Mutating a minibinder against a PilZ domain

A tryptophan on one of the target's strands is the landmark of this site, with a second tryptophan, a phenylalanine and a methionine nearby and polar loops on either side. The target is a PilZ domain-containing protein from Gammaproteobacteria, possibly just one domain of it, and the binder is a helical protein of 87 residues. Nothing here is measured in a lab: the structures are predicted, and each effect is judged from the model's assessment of the interface.

Target sequence: MEEKRQHARKAVPAGVRVRDLNTGQELGTLLNLSPSGMMIFCEQPLPANAVYQCELELGAAARSSEPLRLGVESLWCQASEQPGAWWAGLRIIDIEPGHSASLERYLDEL

Starting binder: SKYNEFAEKLKDLIRKGKEDEVIKLMKKIKEELGEDTKSVAIMVEGIMFSGYYDDADDLSEEEKENRKNFRKSFFKSEGYKEFLKEN

This is the structural model for those sequences.
């Protein structure tokens, strides 16, 4: 079932930051998003199978000032052609209650 | 959205191994979306890796080979280097 829904990944215009809620540090910037996963561009590698609580800073265009909060698990990490940069793919394993509608609305606007 | 439409076009060209057409599209993206050169270069690389890891589509053996060759050569090509300098 998972494969068909992952095809709904949508490219995200630059500037959406992904922040680790536990450390306050930026994990990376969002490149694409779906209801089940996302891909980010990072300035440090992410270990595989790491779990993060993070928030996506969607900006004023999302019609809400509140960030979107997600639980994610890293699946893979690959060095970029850009020096000192990496790509990481993460699956979404949890969404804060009440944020699912905001996620769906944002995806519909992409 | 226009951004996503461009992203899908890039994905298709990369699957087909059409490197020169990717360069042409990158110039169009820069002009139409007002993105800077580095942002467009990063977009293309991200879409290439998304095709590697995140797509659930079954690729033909030819498409897999095209993607592999694109990864090896595109970011070192003269067209890409010229895009970075003159666009």
């Amino acid at each position: 079932m998972e494969e068909k829904r992952q095809h709904a990944r949508k490219a995200v215009p630059a500037g959406v930051r992904v922040r680790d809620l536990n450390t306050g540090q930026e994990l990376g910037t969002l490149l694409n998003l779906s209801p089940s996963g996302m891909m980010i561009f990072c300035e440090q590698p992410l270990p595989a199978n790491a779990v993060y609580q993070c928030e996506l800073e969607l900006g004023a265009a999302a019609r809400s000032s509140e960030p979107l909060r997600l639980g994610v698990e890293s699946l893979w990490c690959q060095a970029s052609e850009q020096p000192g940069a990496w790509w990481a793919g993460l699956r979404i394993i949890d969404i804060e209650p009440g944020h699912s509608a905001s996620l769906e609305r944002y995806l519909d606007e992409l | 959205s226009k951004y996503n439409e461009f992203a899908e076009k890039l994905k298709d060209l990369i699957r087909k191994g059409k490197e020169d057409e990717v360069i042409k599209l990158m110039k169009k993206i820069k002009e139409e979306l007002g993105e800077d050169t580095k942002s467009v270069a990063i977009m293309v690389e991200g879409i290439m890796f998304s095709g590697y890891y995140d797509d659930a589509d079954d690729l033909s053996e030819e498409e897999k080979e095209n993607r592999k060759n694109f990864r090896k050569s595109f970011f070192k090509s003269e067209g890409y280097k010229e895009f970075l300098k003159e666009n």

At the start, the binder's third helix lies across the target's strands. Its I42, E45 and F49 surround that landmark, target W87, while its Y53 and D54 reach target W76. From the first helix, binder Y3 and N4 meet the target loop running from K10 to P13. From the fourth, R71 hydrogen bonds to target Q78 and F75 rests against target E81. All mutations are in the binder, and each trial is built on and compared with the current lead, initially this starting design.

1. Y3→S/A56→E/F75→W leaves predicted binding about the same. Binder Y3 covers target A11, V12 and P13, whereas serine only grazes A11. Tryptophan at 75 leans on target E81 as phenylalanine does, and position 56 stays off the interface. Either the tyrosine's contacts are dispensable or another mutation compensates. The current lead is unchanged.

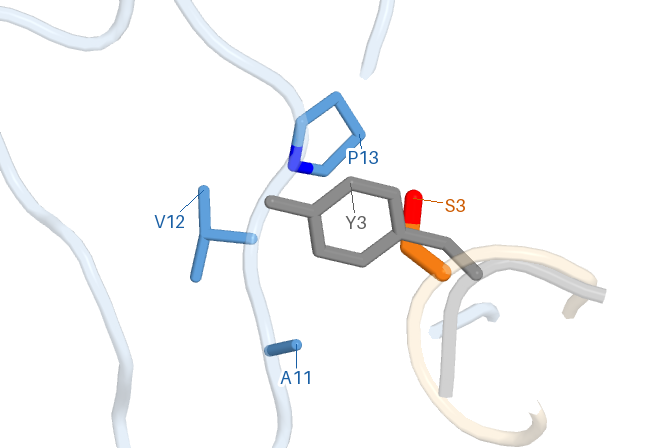
Y3→S beside target A11, V12 and P13, with the old side chain in gray, the new one in orange and target residues in blue. Only one of the repeated predictions is pictured each time, with dashes for its possible hydrogen bonds; only those that persist from model to model count as bonds in the text.

2. S50→F/D57→T/R71→N is predicted to bind much worse and is dropped. Where serine skims target N32 and M39, phenylalanine presses against M39, W76 and W87. The binder settles differently, however, and its F49 loses target Q78 while its Y53 loses W76. Asparagine at 71 also gives up the hydrogen bond to Q78, and position 57 makes no lasting contact. The new ring may be too bulky, though it cannot be blamed separately.

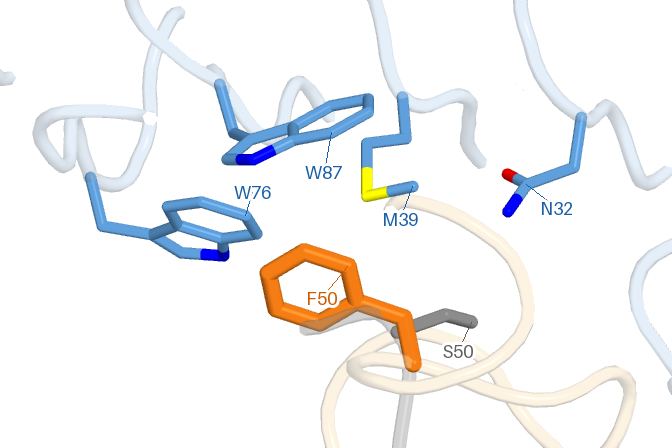
S50→F with target N32, M39, W76 and W87.

3. E45→I/A56→E/R71→K is strongly disfavored by the calculation. The model cannot place this variant reliably, so there are no new contacts to read. Binder E45 normally hydrogen bonds to target S80, W87 and the backbone of E81, which an isoleucine side chain cannot do. That is a plausible cause, although the shorter lysine at 71 may contribute.

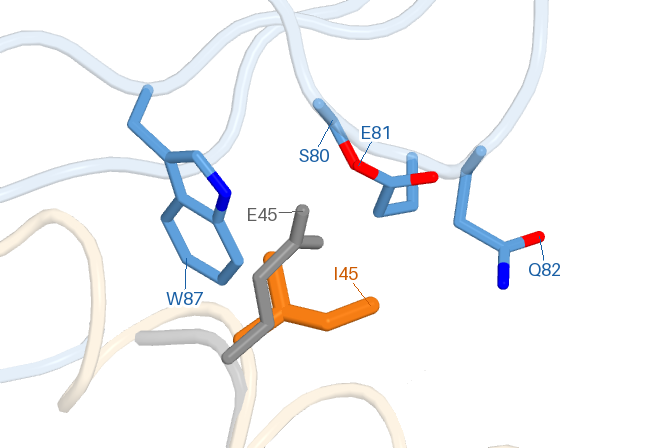
E45→I, overlaid on the earlier design's pose, with target S80, E81, Q82 and W87.

4. A7→R/A56→M gives a far poorer predicted binder. Arginine makes fuller contact with target A11 than alanine does, but the binder moves: its Y3 leaves target V12 and P13, and its N4 loses the hydrogen bond to the A11 backbone. Position 56 still has no steady partner, so I suspect that the long side chain at 7 crowds the first helix against the loop.

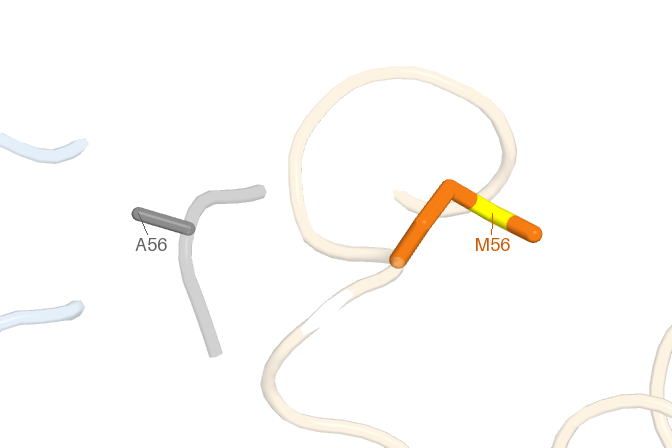
A56→M, with the old binder overlaid on the new pose and no target residue near enough to draw.

5. With K38→E/E45→S/S50→N, predicted binding is much weaker, and no dependable arrangement of the complex emerges. In the current lead, binder K38 and S50 only brush the target, while E45 is closely engaged. Serine is probably too short to reach the glutamate's hydrogen-bond partners, but the other two mutations cloud that reading.

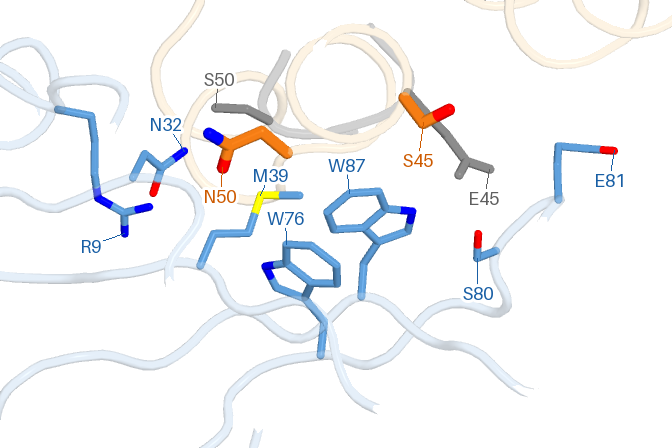
E45→S and S50→N, overlaid on the earlier design's pose, with target R9, N32, M39, W76, S80, E81 and W87.

6. Y53→P is expected to hurt. Proline keeps contact with target W76 but loses the tyrosine's hydrogen bond to Q78. Binder F49 picks up target M39 and W76, while binder D54 no longer lies against target R9. Proline lacks a backbone NH and tends to distort helices, so the cost may come from the backbone as much as from the missing ring.

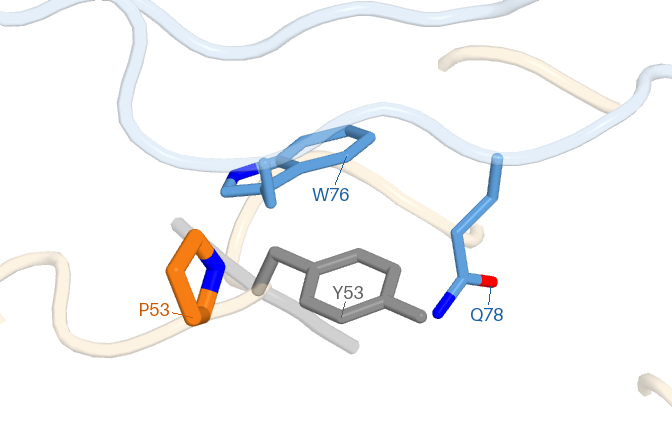
Y53→P with target W76 and Q78.

7. D54→N/R71→L is predicted to bind worse. Binder D54 forms a salt bridge with target R9 and a hydrogen bond with W76, and neutral asparagine keeps only a glancing touch with each. Leucine at 71 cannot hydrogen bond to target Q78, and binder Y3 slips off target V12. With polar contacts lost at both mutated positions, their shares cannot be separated.

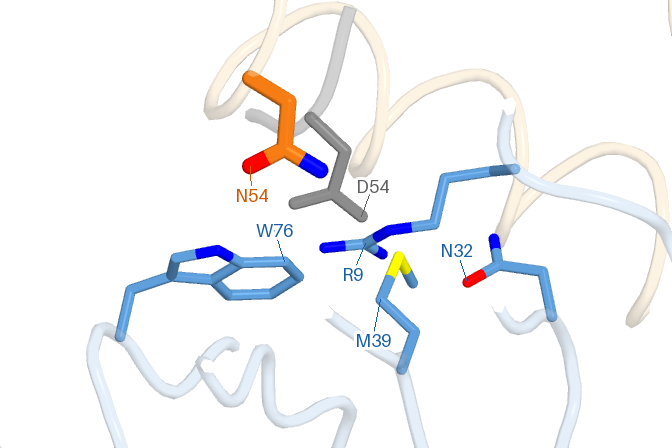
D54→N with target R9, N32, M39 and W76.

8. The calculation disfavors Y3→W/D54→N/R71→V. Tryptophan at 3 retains target A11 and P13 but misses V12. Asparagine at 54 sits against target R9 without the salt bridge or the bond to W76, and valine at 71 does not reach Q78. Binder S50 gains contact with target M39, apparently too little to compensate. The starting design is still the current lead.

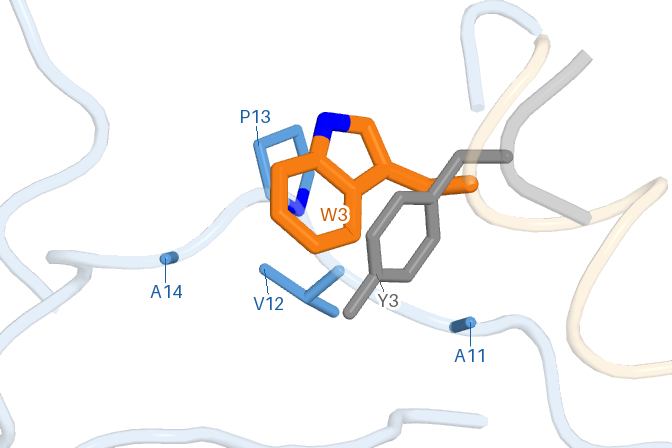
Y3→W with target A11, V12, P13 and A14.

9. M43→L is predicted to bind better and becomes the current lead. Methionine has no consistent target contact here, whereas leucine lightly touches target A11 and L31. Binder Y53 adds packing against target Q78, and binder E45 is no longer close to the like charge of target E81. The direct contacts are modest, so the branched, less flexible leucine may work by improving how the helix sits.

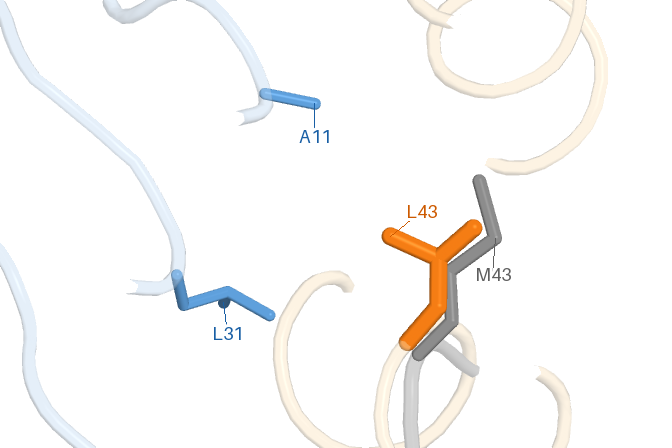
M43→L with target A11 and L31.

10. I42→L/E45→K makes a much poorer predicted binder, one the model cannot dock with any certainty. In the current lead, binder I42 fits against target F41 and W87, and leucine keeps its hydrophobic character while changing its shape. Lysine at 45 is the more drastic swap. It might seem a good match for the acidic target E81, but it cannot accept hydrogen bonds as glutamate does.

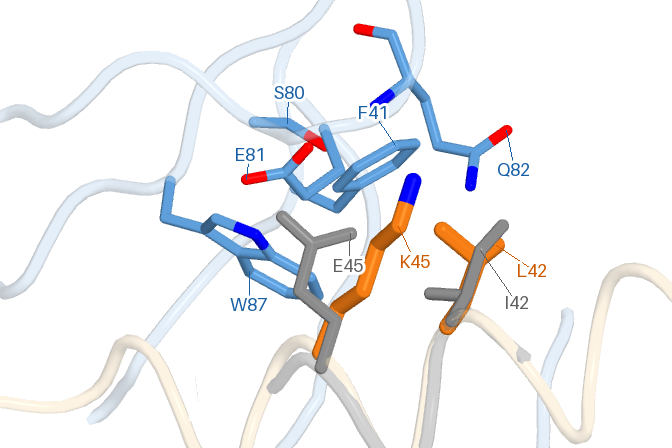
E45→K and I42→L, overlaid on the earlier design's pose, with target F41, S80, E81, Q82 and W87.

11. S1→G/A7→I/I42→H is expected to hurt badly. Histidine at 42 keeps target F41 and hydrogen bonds to Q82, but loses W87. Glycine gives up a faint contact with target E109 and L110. Isoleucine at 7 moves against target A11, while binder N4 loses K10 and A11, including its backbone hydrogen bond. As in trial 4, a larger residue at 7 coincides with losing that bond, though the histidine could matter too.

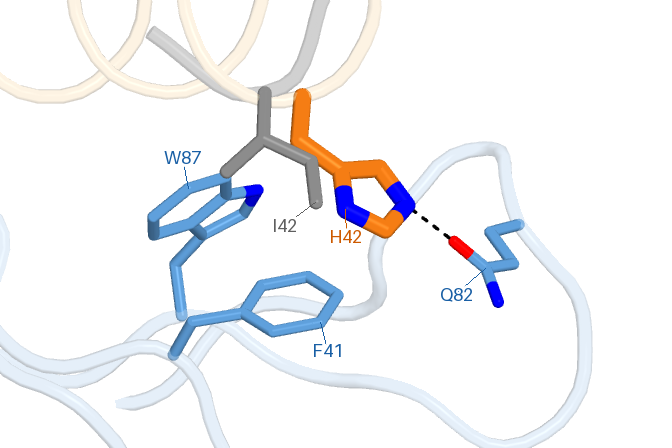
I42→H with target F41, Q82 and W87.

12. Predicted binding is weaker with N4→Y/L43→M. Asparagine at 4 contacts target K10, A11 and L110 and bonds to the A11 backbone, while tyrosine keeps only K10. Binder Y3 gains a hydrogen bond to the target V12 backbone, but binder D54 loses its bond to W76. Restoring methionine removes the touches on A11 and L31 and undoes trial 9, which alone could explain the decline. The L43 design stays.

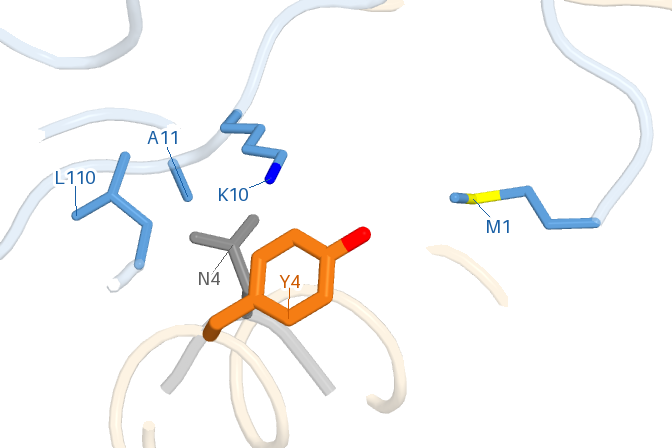
N4→Y with target M1, K10, A11 and L110.

13. D54→F makes no real difference to predicted binding and is not kept. The salt bridge to target R9 and the hydrogen bond to W76 give way to a ring nestled among R9, M39, W76 and G89. This looks like an even trade of polar contacts for nonpolar burial. The asparagine tried earlier offers neither the charge nor the large surface.

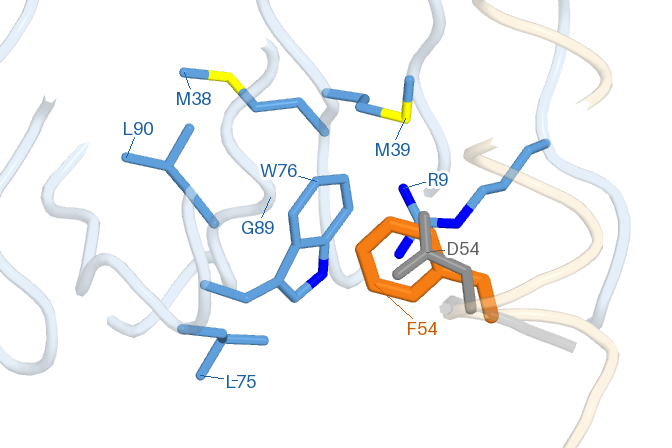
D54→F with target R9, M38, M39, L75, W76, G89 and L90.

14. E8→G/I42→V/E45→R is predicted to bind far worse, and the model finds no trustworthy placement. Glycine removes a marginal contact with target R9 and may loosen the first helix. Valine offers less surface to target F41 and W87, and arginine replaces a hydrogen-bond acceptor with a donor. Position 45 is again a suspect, without being isolated.

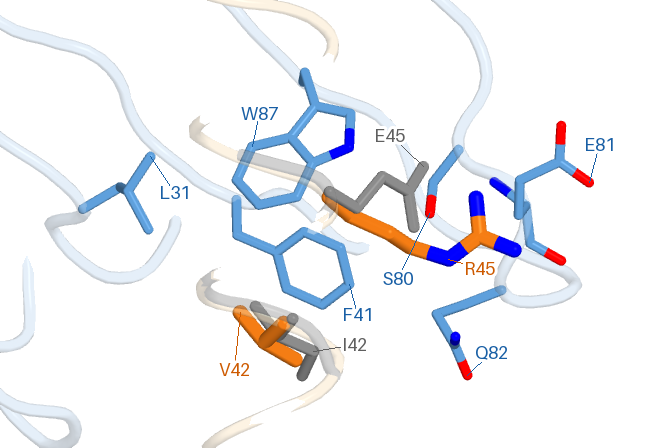
E45→R and I42→V, overlaid on the earlier design's pose, with target L31, F41, S80, E81, Q82 and W87.

15. N4→Q/Y53→I is a better predicted binder, and both mutations enter the current lead. Glutamine preserves the contacts with target K10, A11 and L110, backbone hydrogen bond included. Isoleucine keeps target W76 and exchanges Q78 for E3 and R5. Binder S50 now hydrogen bonds to target R5, while binder D54 loses its R9 salt bridge and W76 bond. Engaging the target's N-terminal segment may be the benefit, but neither mutation is tested alone.

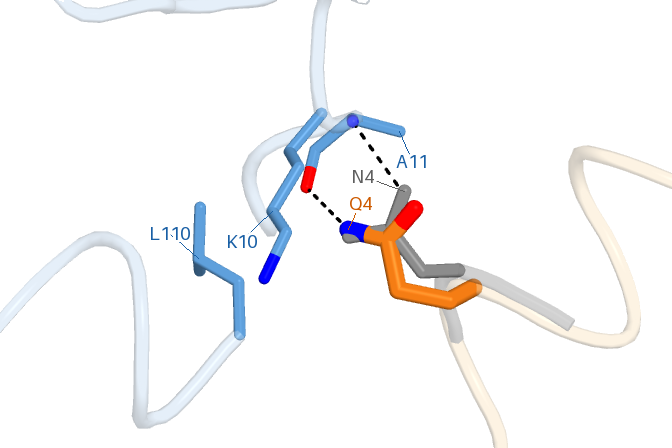
N4→Q with target K10, A11 and L110.

16. The calculation favors L33→E/F49→V/N66→D, and all three are carried forward. Valine at 49 keeps target M39 and W87 and trades Q78 for W76. Binder S50 gains contact with M39, although its backbone bond to target R5 goes, and binder E35 now hydrogen bonds to the target A14 backbone. Positions 33 and 66 remain off the interface. The smaller valine may let the helix seat better, though indirect effects from the two new acids are possible.

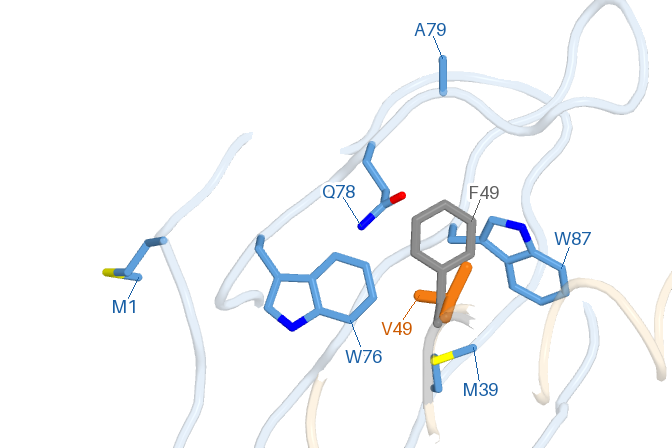
F49→V with target M1, M39, W76, Q78, A79 and W87.

17. Y52→F leaves predicted binding essentially level, so the current lead keeps its tyrosine. That residue only skims target E2, and phenylalanine has no steady contact. The hydroxyl seems to contribute little at this edge of the site.

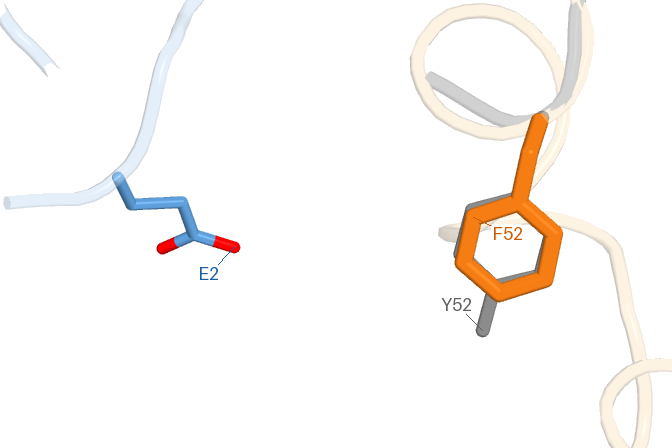
Y52→F with target E2.

18. E45→Q is predicted to bind much worse and is not adopted. Glutamine keeps a hydrogen bond to target W87, but leaves S80 and E81 for F41 and Q82. The whole binder repositions: its K38 forms a salt bridge with target E43, while its Y3 and Q4 come away from target A11. This single mutation keeps nearly the same shape, which suggests that the carboxylate itself holds the arrangement, despite the like charge of target E81 nearby.

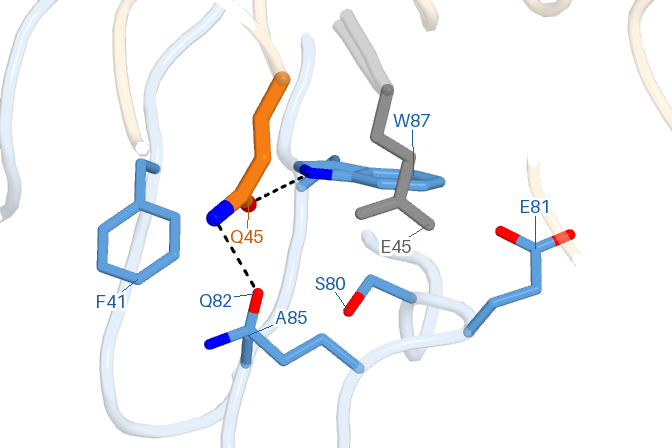
E45→Q with target F41, S80, E81, Q82, A85 and W87.

The best design overall comes from trial 16 and carries N4→Q/L33→E/M43→L/F49→V/Y53→I/N66→D. It is predicted to bind far better than the start, and the model is confident in its interface.

Final binder: SKYQEFAEKLKDLIRKGKEDEVIKLMKKIKEEEGEDTKSVAILVEGIMVSGYIDDADDLSEEEKEDRKNFRKSFFKSEGYKEFLKEN

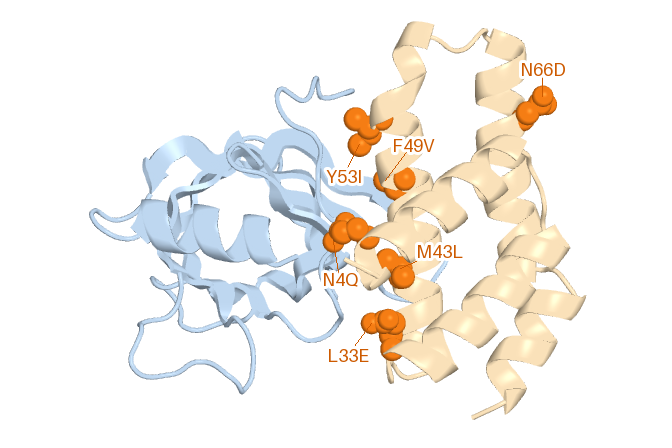
The whole final complex, with the target in pale blue, the binder in pale orange and side chains that differ from the start as orange spheres.

So what does this target want? The predictions most clearly favor glutamate at binder position 45, hydrogen bonded to target S80, W87 and the E81 backbone. Every variant replacing it fares much worse, including glutamine on its own. Around it, they favor branched hydrophobic side chains: I42 against target F41 and W87, L43 near A11 and L31, V49 against M39, W76 and W87, and I53 against R5 and W76. Of these, only L43 shows a benefit in isolation.

The favored design also has polar contacts around that core. Binder Q4 and E35 bond to the target backbone at A11 and A14, S50 bonds to target R5 and N32, and R71 bonds to target Q78 and the A79 backbone. Binder D54 ends up in a salt bridge with target R5, although phenylalanine does equally well there in an earlier design. Binder Y3 and F75 add packing at the edges and appear more tolerant of change.

The calculations argue against replacing E45 or putting proline at 53. More tentatively, since these mutations always come with others, they discourage enlarging A7 or S50, replacing I42 or R71, and using asparagine at 54.